Q: The target is a bacterial NH(3)-dependent NAD(+) synthetase, with this sequence: MLRARAPASDDSGRDVPADPALTESEDELLFRALVLGGRDYLHKTGHRKVLLGLSGGIDSAVTCALAVAALGPENVLGVAMPGKYSSDHALADADDLAKRLGIRCITVPIAPPFDGLRESIDPALASIDERALGSALPDIAEENLQSRTRGTILMALSNRTGALLLTTGNKSELAVGYCTLYGDMNGGLSLLSDVPKLRVYALARWMNAHPAEAGFATPPIPISTIEKPPSAELAPDQRDDDSLPPYDVLDEIVDRYVERKQAVASIVRETGFDRDLVARITRLIDINEYKRKQTPVGIKVTTVAFGTGRRVPIAQRWRSG

The starting minibinder is: GYLYYDDYTVVLRREREDGNIKVILALEDDDGDVFGEVEADNPDIEDLRELVKRLEEIIKEYN

Computed backbone of the complex, before any changes:
Amino acid sequence: MLRARAPASDDSGRDVPADPALTESEDELLFRALVLGGRDYLHKTGHRKVLLGLSGGIDSAVTCALAVAALGPENVLGVAMPGKYSSDHALADADDLAKRLGIRCITVPIAPPFDGLRESIDPALASIDERALGSALPDIAEENLQSRTRGTILMALSNRTGALLLTTGNKSELAVGYCTLYGDMNGGLSLLSDVPKLRVYALARWMNAHPAEAGFATPPIPISTIEKPPSAELAPDQRDDDSLPPYDVLDEIVDRYVERKQAVASIVRETGFDRDLVARITRLIDINEYKRKQTPVGIKVTTVAFGTGRRVPIAQRWRSG
Amino acid sequence: GYLYYDDYTVVLRREREDGNIKVILALEDDDGDVFGEVEADNPDIEDLRELVKRLEEIIKEYN
């Protein structure tokens, strides 16, 4: 497209027209980059099939749609793993997703293996006197055990089928360590690990608005999955002191602190966000590095800071080729 | 040098400079070394689709 603009002085700044089509273009670009990167990784590592847990949440839904776009529906297996806290609507949303995408989805309840682990662990703990007894685990210990039980199920299925396990975690939650080692972090490839939470929703909306361009006959993501509150699939009242701020705030802090490398004081000054909030989130980012070092391979889609480019001689190969 | 590119992943970058936007798709390894890239200045949607297509063709040439 030709740009018609008068020669403007850079001293006066440049007027760049706002173009709503550029927002949708960036969502499409993100979609296509993730699909290309995922397909390429799977091809070169010899994997033709993938599997993933379907929770009824947005992250697993978008990951699943990306996998179908990359490999075709016959090469993607969904795994629903209902447990004590799983709601009927979450299971229905996972089933609806599988139908929309044309994939198979199997159901593996977690209670039998979870209960087996408790039956082995609880008596042994009682024998050491400190009274970590009975069925009453601390809430975080029970949550982690459920997550790790799901991770074990998925890895066992991956080994039995030869399919590569995909993780579904997004950049926002990974940054602050809202994830469980050896549980929901299990997998060999992570499609969303560099995608902020709000961009995951943008991808879902873009695919639903443009299903044919995304390679789908109908909108692939259930509307109920998009409209559901992000924390709906945890224990009903377990979102307290450690809860995340709204994602528009969280994603801004993560962008400024991780990608732009701004200090806390600069973030507070420029955003007007509460200082204690910014300090708490940046501390969560700092202390959870050990989890991020154990993240599977991912596709990098980070935004480069203004004025900074990679200094690589091959940057001109596009124009010469 | 090394011409074997199995260690790369696809990377998407954006650069903003003086109101202009440069979109870059690259092949980078874990150390951040770039093995190939395509870019477009102030792209419209058709330019972005072509950008992805061009990177895919480069990937095929490495396989």
């Amino acid at each position: 497209m030709l740009r018609a603009r008068a020669p403007a002085s850079d001293d006066s700044g440049r007027d760049v027209p706002a173009d709503p089509a550029l927002t949708e273009s960036e969502d499409e670009l993100l979609f296509r980059a993730l699909v290309l990167g995922g397909r390429d990784y799977l091809h070169k590592t010899g994997h033709r099939k993938v599997l993933l847990g379907l929770s009824g949440g947005i992250d697993s839904a978008v990951t699943c749609a990306l996998a179908v776009a990359a490999l075709g529906p016959e090469n993607v297996l969904g795994v629903a793993m209902p447990g004590k806290y799983s709601s009927d609507h979450a299971l229905a949303d996972a089933d609806d997703l599988a139908k929309r995408l044309g994939i198979r989805c199997i159901t593996v309840p977690i209670a039998p293996p979870f209960d087996g682990l408790r039956e082995s662990i609880d008596p042994a703990l009682a024998s050491i006197d400190e009274r970590a007894l009975g069925s009453a685990l601390p809430d975080i210990a029970e949550e982690n055990l459920q997550s790790r039980t799901r991770g074990t199920i998925l890895m066992a299925l991956s080994n039995r089928t030869g399919a590569l396990l995909l993780t579904t975690g997004n950049k926002s939650e990974l940054a602050v360590g809202y994830c469980t080692l050896y549980g929901d972090m299990n997998g060999g490839l992570s499609l969303l690990s560099d995608v902020p939470k709000l961009r995951v929703y943008a991808l879902a909306r873009w695919m639903n608005a443009h299903p044919a361009e995304a390679g789908f006959a109908t909108p692939p993501i259930p509307i109920s999955t998009i409209e559901k509150p992000p924390s709906a699939e945890l224990a009903p009242d377990q979102r307290d002191d450690d809860s995340l701020p709204p994602y528009d705030v969280l994603d801004e802090i993560v962008d400024r602190y991780v990608e732009r490398k701004q200090a806390v004081a600069s973030i507070v000054r420029e955003t007007g966000f509460d200082r204690d909030l910014v300090a708490r989130i940046t501390r969560l980012i700092d202390i959870n590095e050990y989890k991020r070092k154990q993240t599977p391979v991912g596709i990098k889609v980070t935004t480069v800071a203004f004025g900074t480019g990679r200094r690589v001689p091959i940057a001109q190969r596009w124009r010469s080729g | 040098g090394y011409l074997y590119y199995d260690d790369y992943t696809v990377v998407l970058r954006r650069e903003r400079e003086d109101g202009n936007i440069k979109v870059i798709l690259a092949l980078e390894d874990d150390d951040g070394d770039v093995f190939g890239e395509v870019e477009a200045d102030n792209p419209d949607i058709e330019d972005l689709r072509e950008l992805v297509k061009r990177l895919e063709e480069i990937i095929k040439e490495y396989n």

A: All structures and binding effects discussed here are computed predictions, and none has been measured.

Q: The first step is I59A, in the binder's first helix. What happens?

A: The predicted effect is negative. I59 rests against the target's L36 and D40, and with alanine the binder has no reliable placement. So short a side chain probably leaves that patch uncovered. The starting design remains the incumbent.

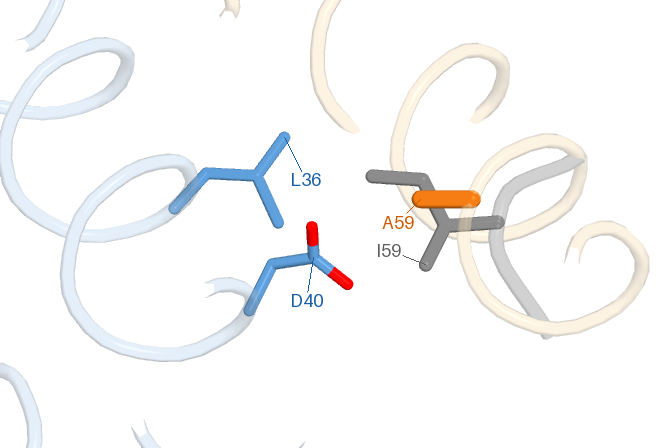
I59A laid onto the earlier pose near target L36 and D40, with the old side chain gray, the new one orange and target residues blue. Here and below, any dashes link polar atoms that lie close in one sampled model; the text goes by what most predictions agree on, which may be fewer bonds.

Q: What about D6T, in a binder loop?

A: It is predicted to improve binding, and joins the incumbent. D6 makes a backbone hydrogen bond to target K44, whereas threonine only grazes that residue and the binder shifts position. These contacts don't explain the gain.

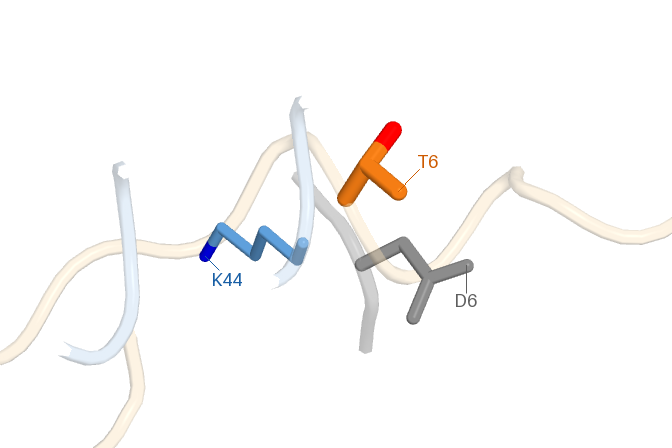
D6T beside target K44.

Q: And D18G + I59T?

A: Predicted affinity is about the same, so neither is kept. Binder loop position 18 has no lasting contact either way. T59 keeps target D40 but loses L36, while binder V10 picks up target I299. Threonine branches like isoleucine, which may let it stand in here.

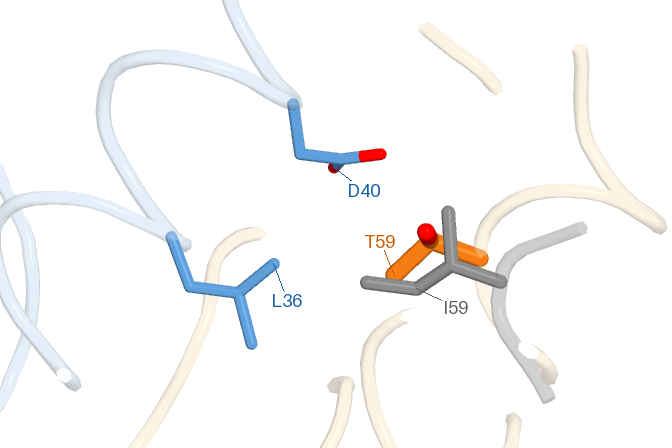
I59T with target L36 and D40.

Q: How does L48V + R49Y fare in the first helix?

A: It brings a large predicted loss, with no dependable pose. L48 lies against target S25 and L29, and R49 forms salt bridges with target E28 and E213, despite the like charge of target R32 nearby. Valine has less reach and tyrosine lacks the charge, so either could be responsible.

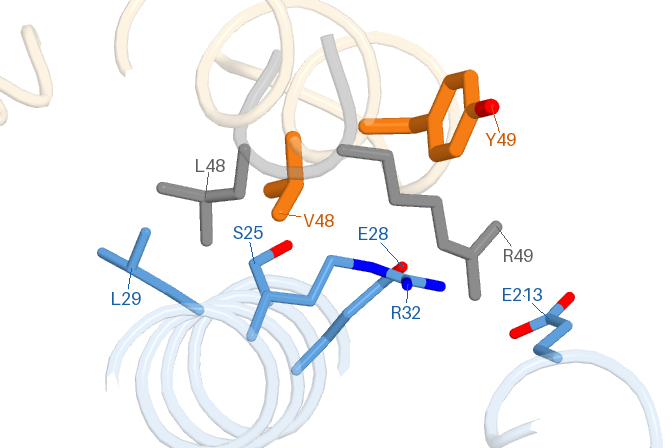
L48V + R49Y among target S25, E28, L29, R32 and E213.

Q: What does L55P + I59E do?

A: It is predicted to be very damaging, and the binder finds no clear placement. Both original residues cover target L36. Proline tends to break a helix, and glutamate would bring a negative charge near target D40, but their effects can't be separated.

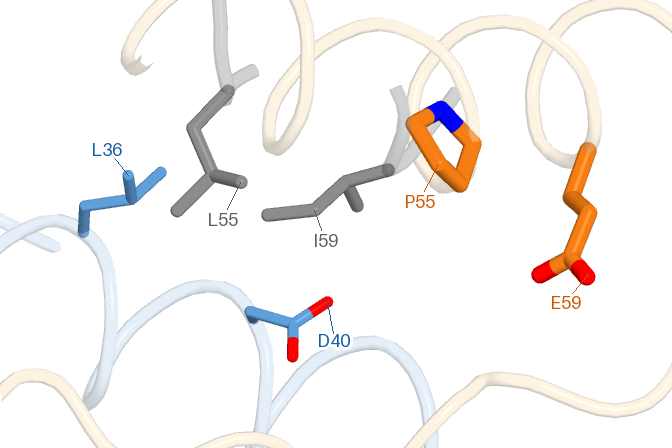
L55P + I59E laid onto the earlier pose, with target L36 and D40.

Q: And D18P + L55Y?

A: Predicted affinity is far lower, and the pose becomes uncertain. Tyrosine may be too bulky where L55 meets target L36. D18 has no regular contact to lose, but proline could still strain its loop.

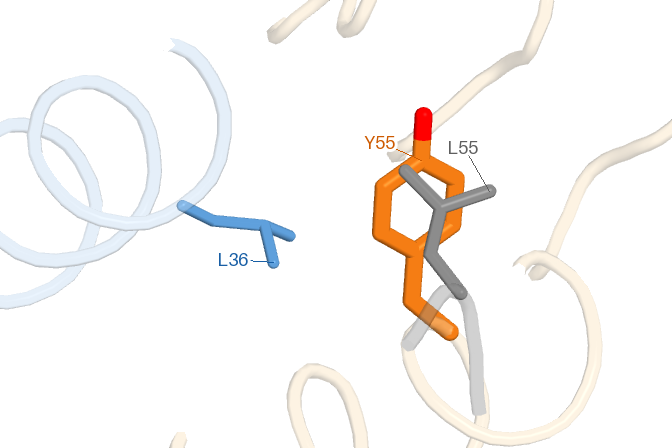
L55Y next to target L36.

Q: What comes of I45D + R49Y?

A: The predicted effect is strongly negative, with no convincing pose. I45 sits against target S25 and E28, so aspartate would put like charges together, while tyrosine gives up R49's salt bridges. Both variants containing R49Y fare badly, though neither isolates it.

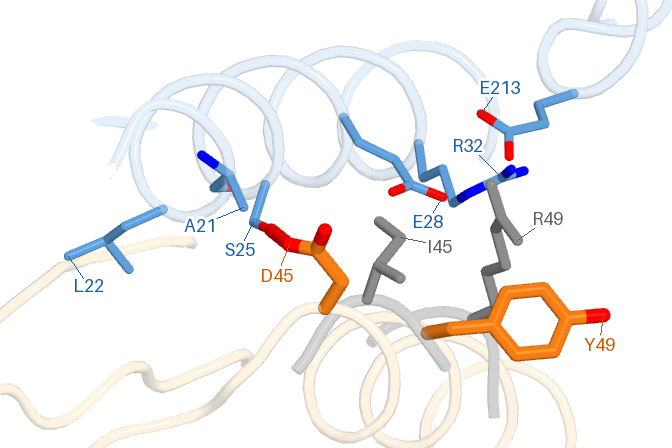
I45D + R49Y facing target residues including S25, E28, R32 and E213.

Q: How about V10E + N63T?

A: The pair is predicted to impair binding severely, leaving the placement unresolved. V10, on the binder's first strand, nestles against target L36 and G37, while the terminal N63 only brushes target H43. Burying a charge at position 10 is the likelier cause, though that is an inference.

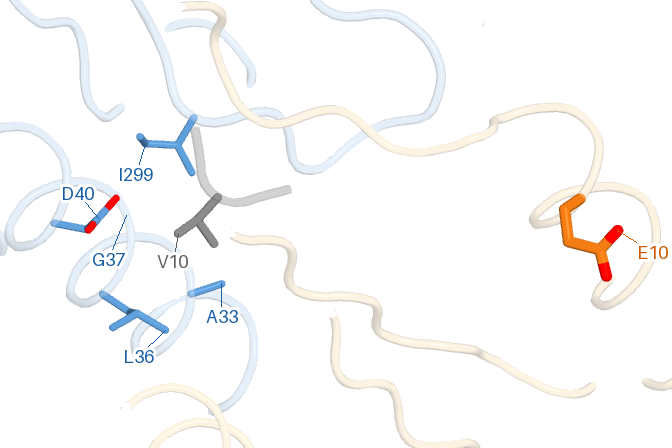
V10E laid onto the earlier pose, with target A33, L36, G37, D40 and I299.

Q: What is the outcome of D30E + L55M?

A: A predicted gain, and both changes enter the incumbent. In a binder loop, D30 touches target T308, while the longer glutamate lies against target R311, a plausible partner for an acid. Methionine keeps leucine's contact with target L36, perhaps because it is nonpolar and flexible. Either change could account for the gain.

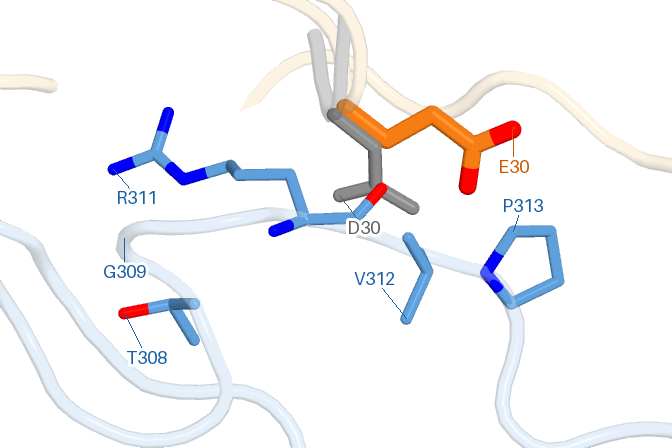
D30E near target T308, R311 and their neighbours.

Q: And T9I, on the first strand?

A: Predicted affinity is lower, so it is dropped. T9 lightly touches target Y41, K44, V297 and G298. With isoleucine the binder shifts, losing Y41 and skimming K300. The extra nonpolar bulk seems to find no snug fit, and the hydroxyl is gone.

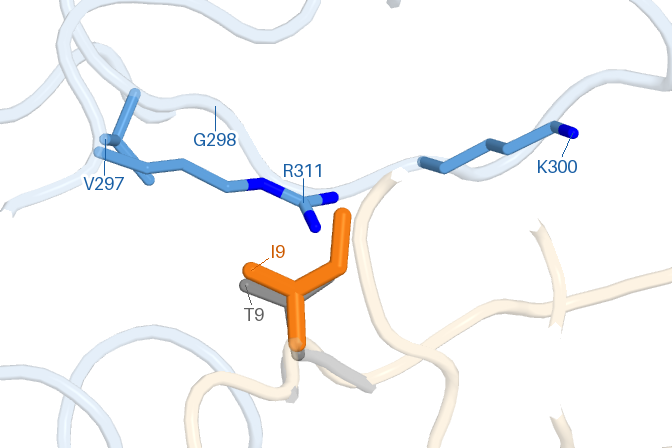
T9I with the old binder laid onto the new pose, near target V297, G298, K300 and R311.

Q: What does Y4P + L48K give?

A: It is predicted to be highly advantageous, and becomes the incumbent. Binder Y4 has no consistent contact, but proline there settles against target W318. K48 preserves leucine's contacts with target S25 and L29, adding a hydrogen bond to S25 and a salt bridge to target E26. Proline suits an aromatic ring, and lysine offers a nonpolar stem with a charged tip, so both may contribute.

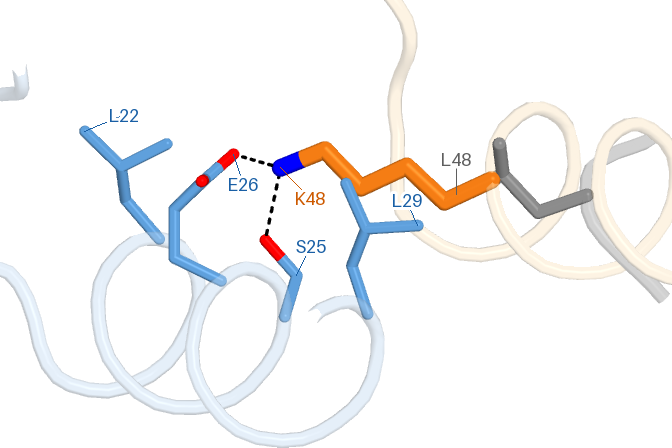
L48K with target L22, S25, E26 and L29.

Q: What about N63H, at the binder's end?

A: It is predicted to be tolerated, without benefit, and is not kept. N63 now grazes target D40, whereas histidine leans on target K44 in a shifted pose. The new contact appears to add little.

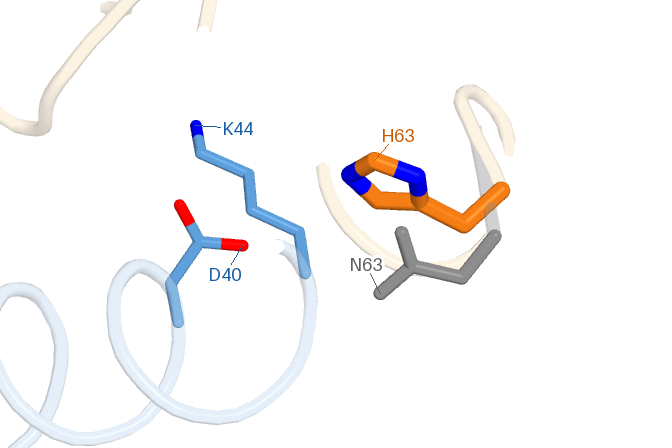
N63H near target D40 and K44.

Q: And V11A, on the first strand?

A: The predicted effect is neutral, and the incumbent stands. Valine and alanine both touch target K300, suggesting that a small side chain suffices.

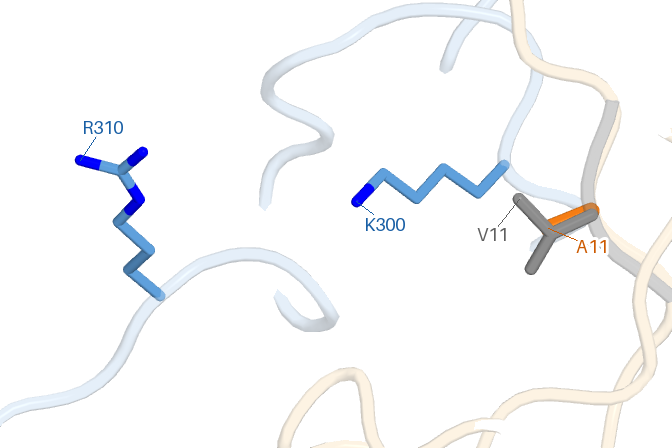
V11A beside target K300 and R310.

Q: How does Y5R + N63H compare?

A: Predicted binding is essentially unchanged, so neither is adopted. Binder Y5 has no stable contact, and arginine only just reaches target K44. H63 hydrogen-bonds to target D40, which asparagine merely brushes, yet no net benefit follows.

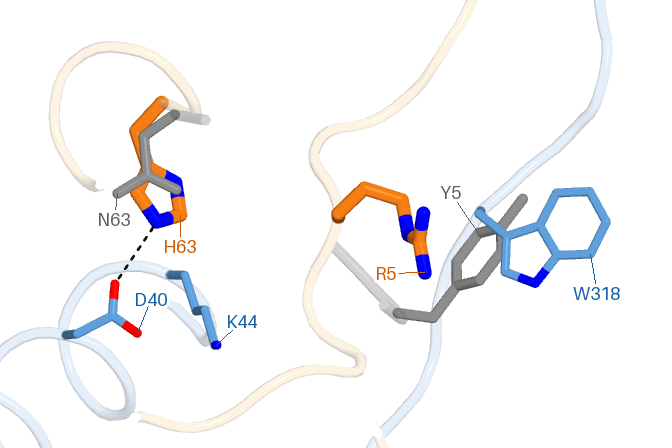
Y5R + N63H with target D40, K44 and W318.

Q: What happens with R14A, also on the first strand?

A: There is a large predicted loss. R14 forms salt bridges with target D11 and E26, while alanine only skims target T302 and V304. The binder moves, losing the K48 bridge to target E26 and I45's contact with target E28. New hydrogen bonds from binder Y8 to target D40 and from binder L12's backbone to target T302 don't compensate. The arginine probably anchors the pose.

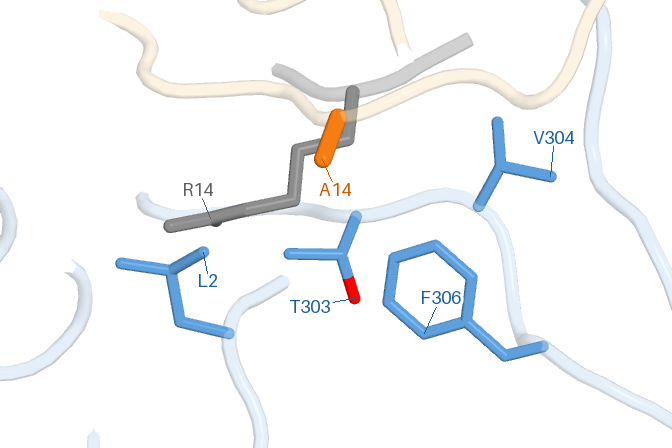
R14A with the old binder laid onto the new pose, near target L2, T303, V304 and F306.

Q: And T9I + I59A together?

A: Predicted affinity is much lower. In this incumbent T9 hydrogen-bonds to target R310, which isoleucine cannot do, resting on target K300 instead. A59 lets go of target L36 and D40, the binder shifts, and its R49 no longer lies snugly against target E28. Each change is unfavorable alone in earlier designs, so both likely matter.

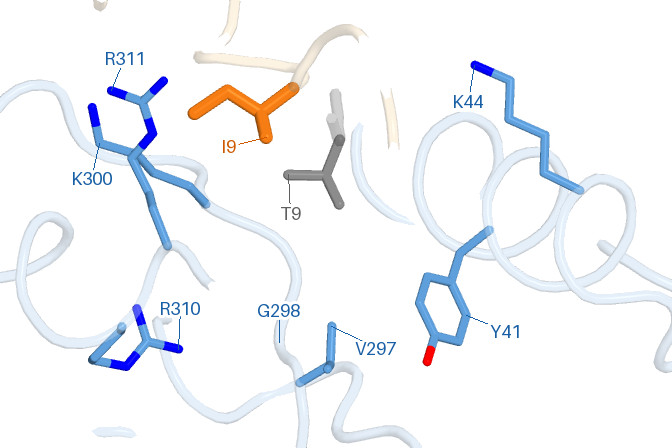
T9I among target residues including K44, K300 and R310.

Q: What does K53E do in the first helix?

A: The predicted effect is negligible, and it is not carried forward. Neither residue keeps contact with the target, which probably explains why reversing the charge matters so little.

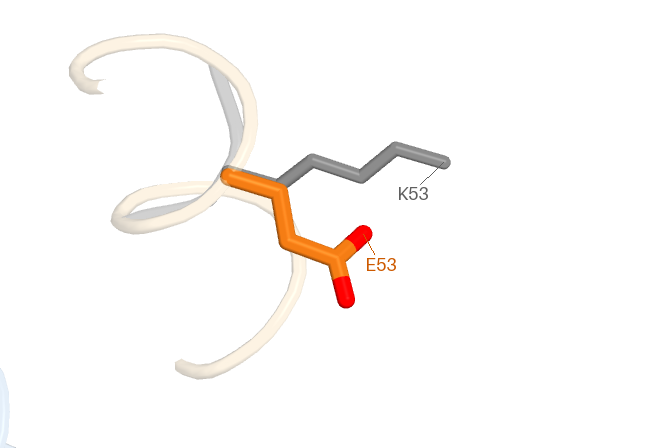
K53E, with no target residue close enough to draw.

Q: Which design is best overall?

A: The one carrying Y4P + D6T + D30E + L48K + L55M, with a confidently modelled interface and far higher predicted affinity than the start.

Its sequence is: GYLPYTDYTVVLRREREDGNIKVILALEDEDGDVFGEVEADNPDIEDKRELVKRMEEIIKEYN

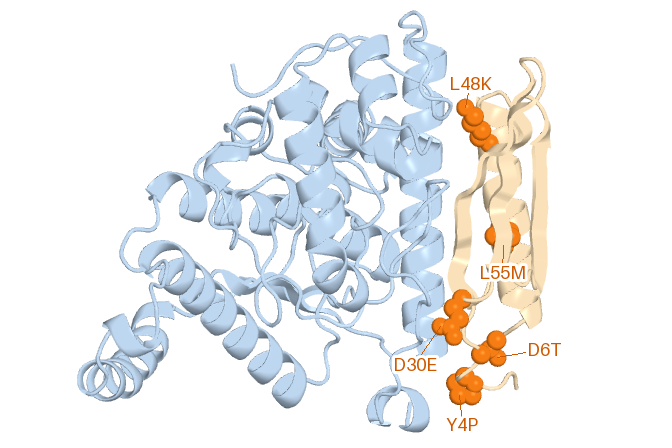
The final complex, with the target pale blue, the binder pale orange and the changed side chains as orange spheres.

Q: What does this target want from a binder?

A: The predictions favor a strand and a helix that combine nonpolar cover with well-placed charges. On the binder's strand, V10 covers target L36 and G37, and L12 meets target L29, A33 and V301 while pairing backbones with K300. On the helix, I45 lies against target S25 and E28, V52 against R32, and M55 and I59 against L36, where moderately sized nonpolar side chains seem to fit.

Long, positively charged side chains at binder positions 14, 48 and 49 suit the target's acidic D11, E26, E28 and E213, with the clearest evidence for R14. Binder E56 pairs with target R39, and T9 offers a hydroxyl to target R310. Binder T6 is favored, as are P4 and E30, though those two are only seen alongside other changes. Positions 11, 53 and 63 look more forgiving.

The predictions argue against alanine at binder positions 14 and 59 and isoleucine at 9. Less certainly, since these come only in pairs, they disfavor acids at 10, 45 and 59, valine at 48, tyrosine at 49, and proline or tyrosine at 55.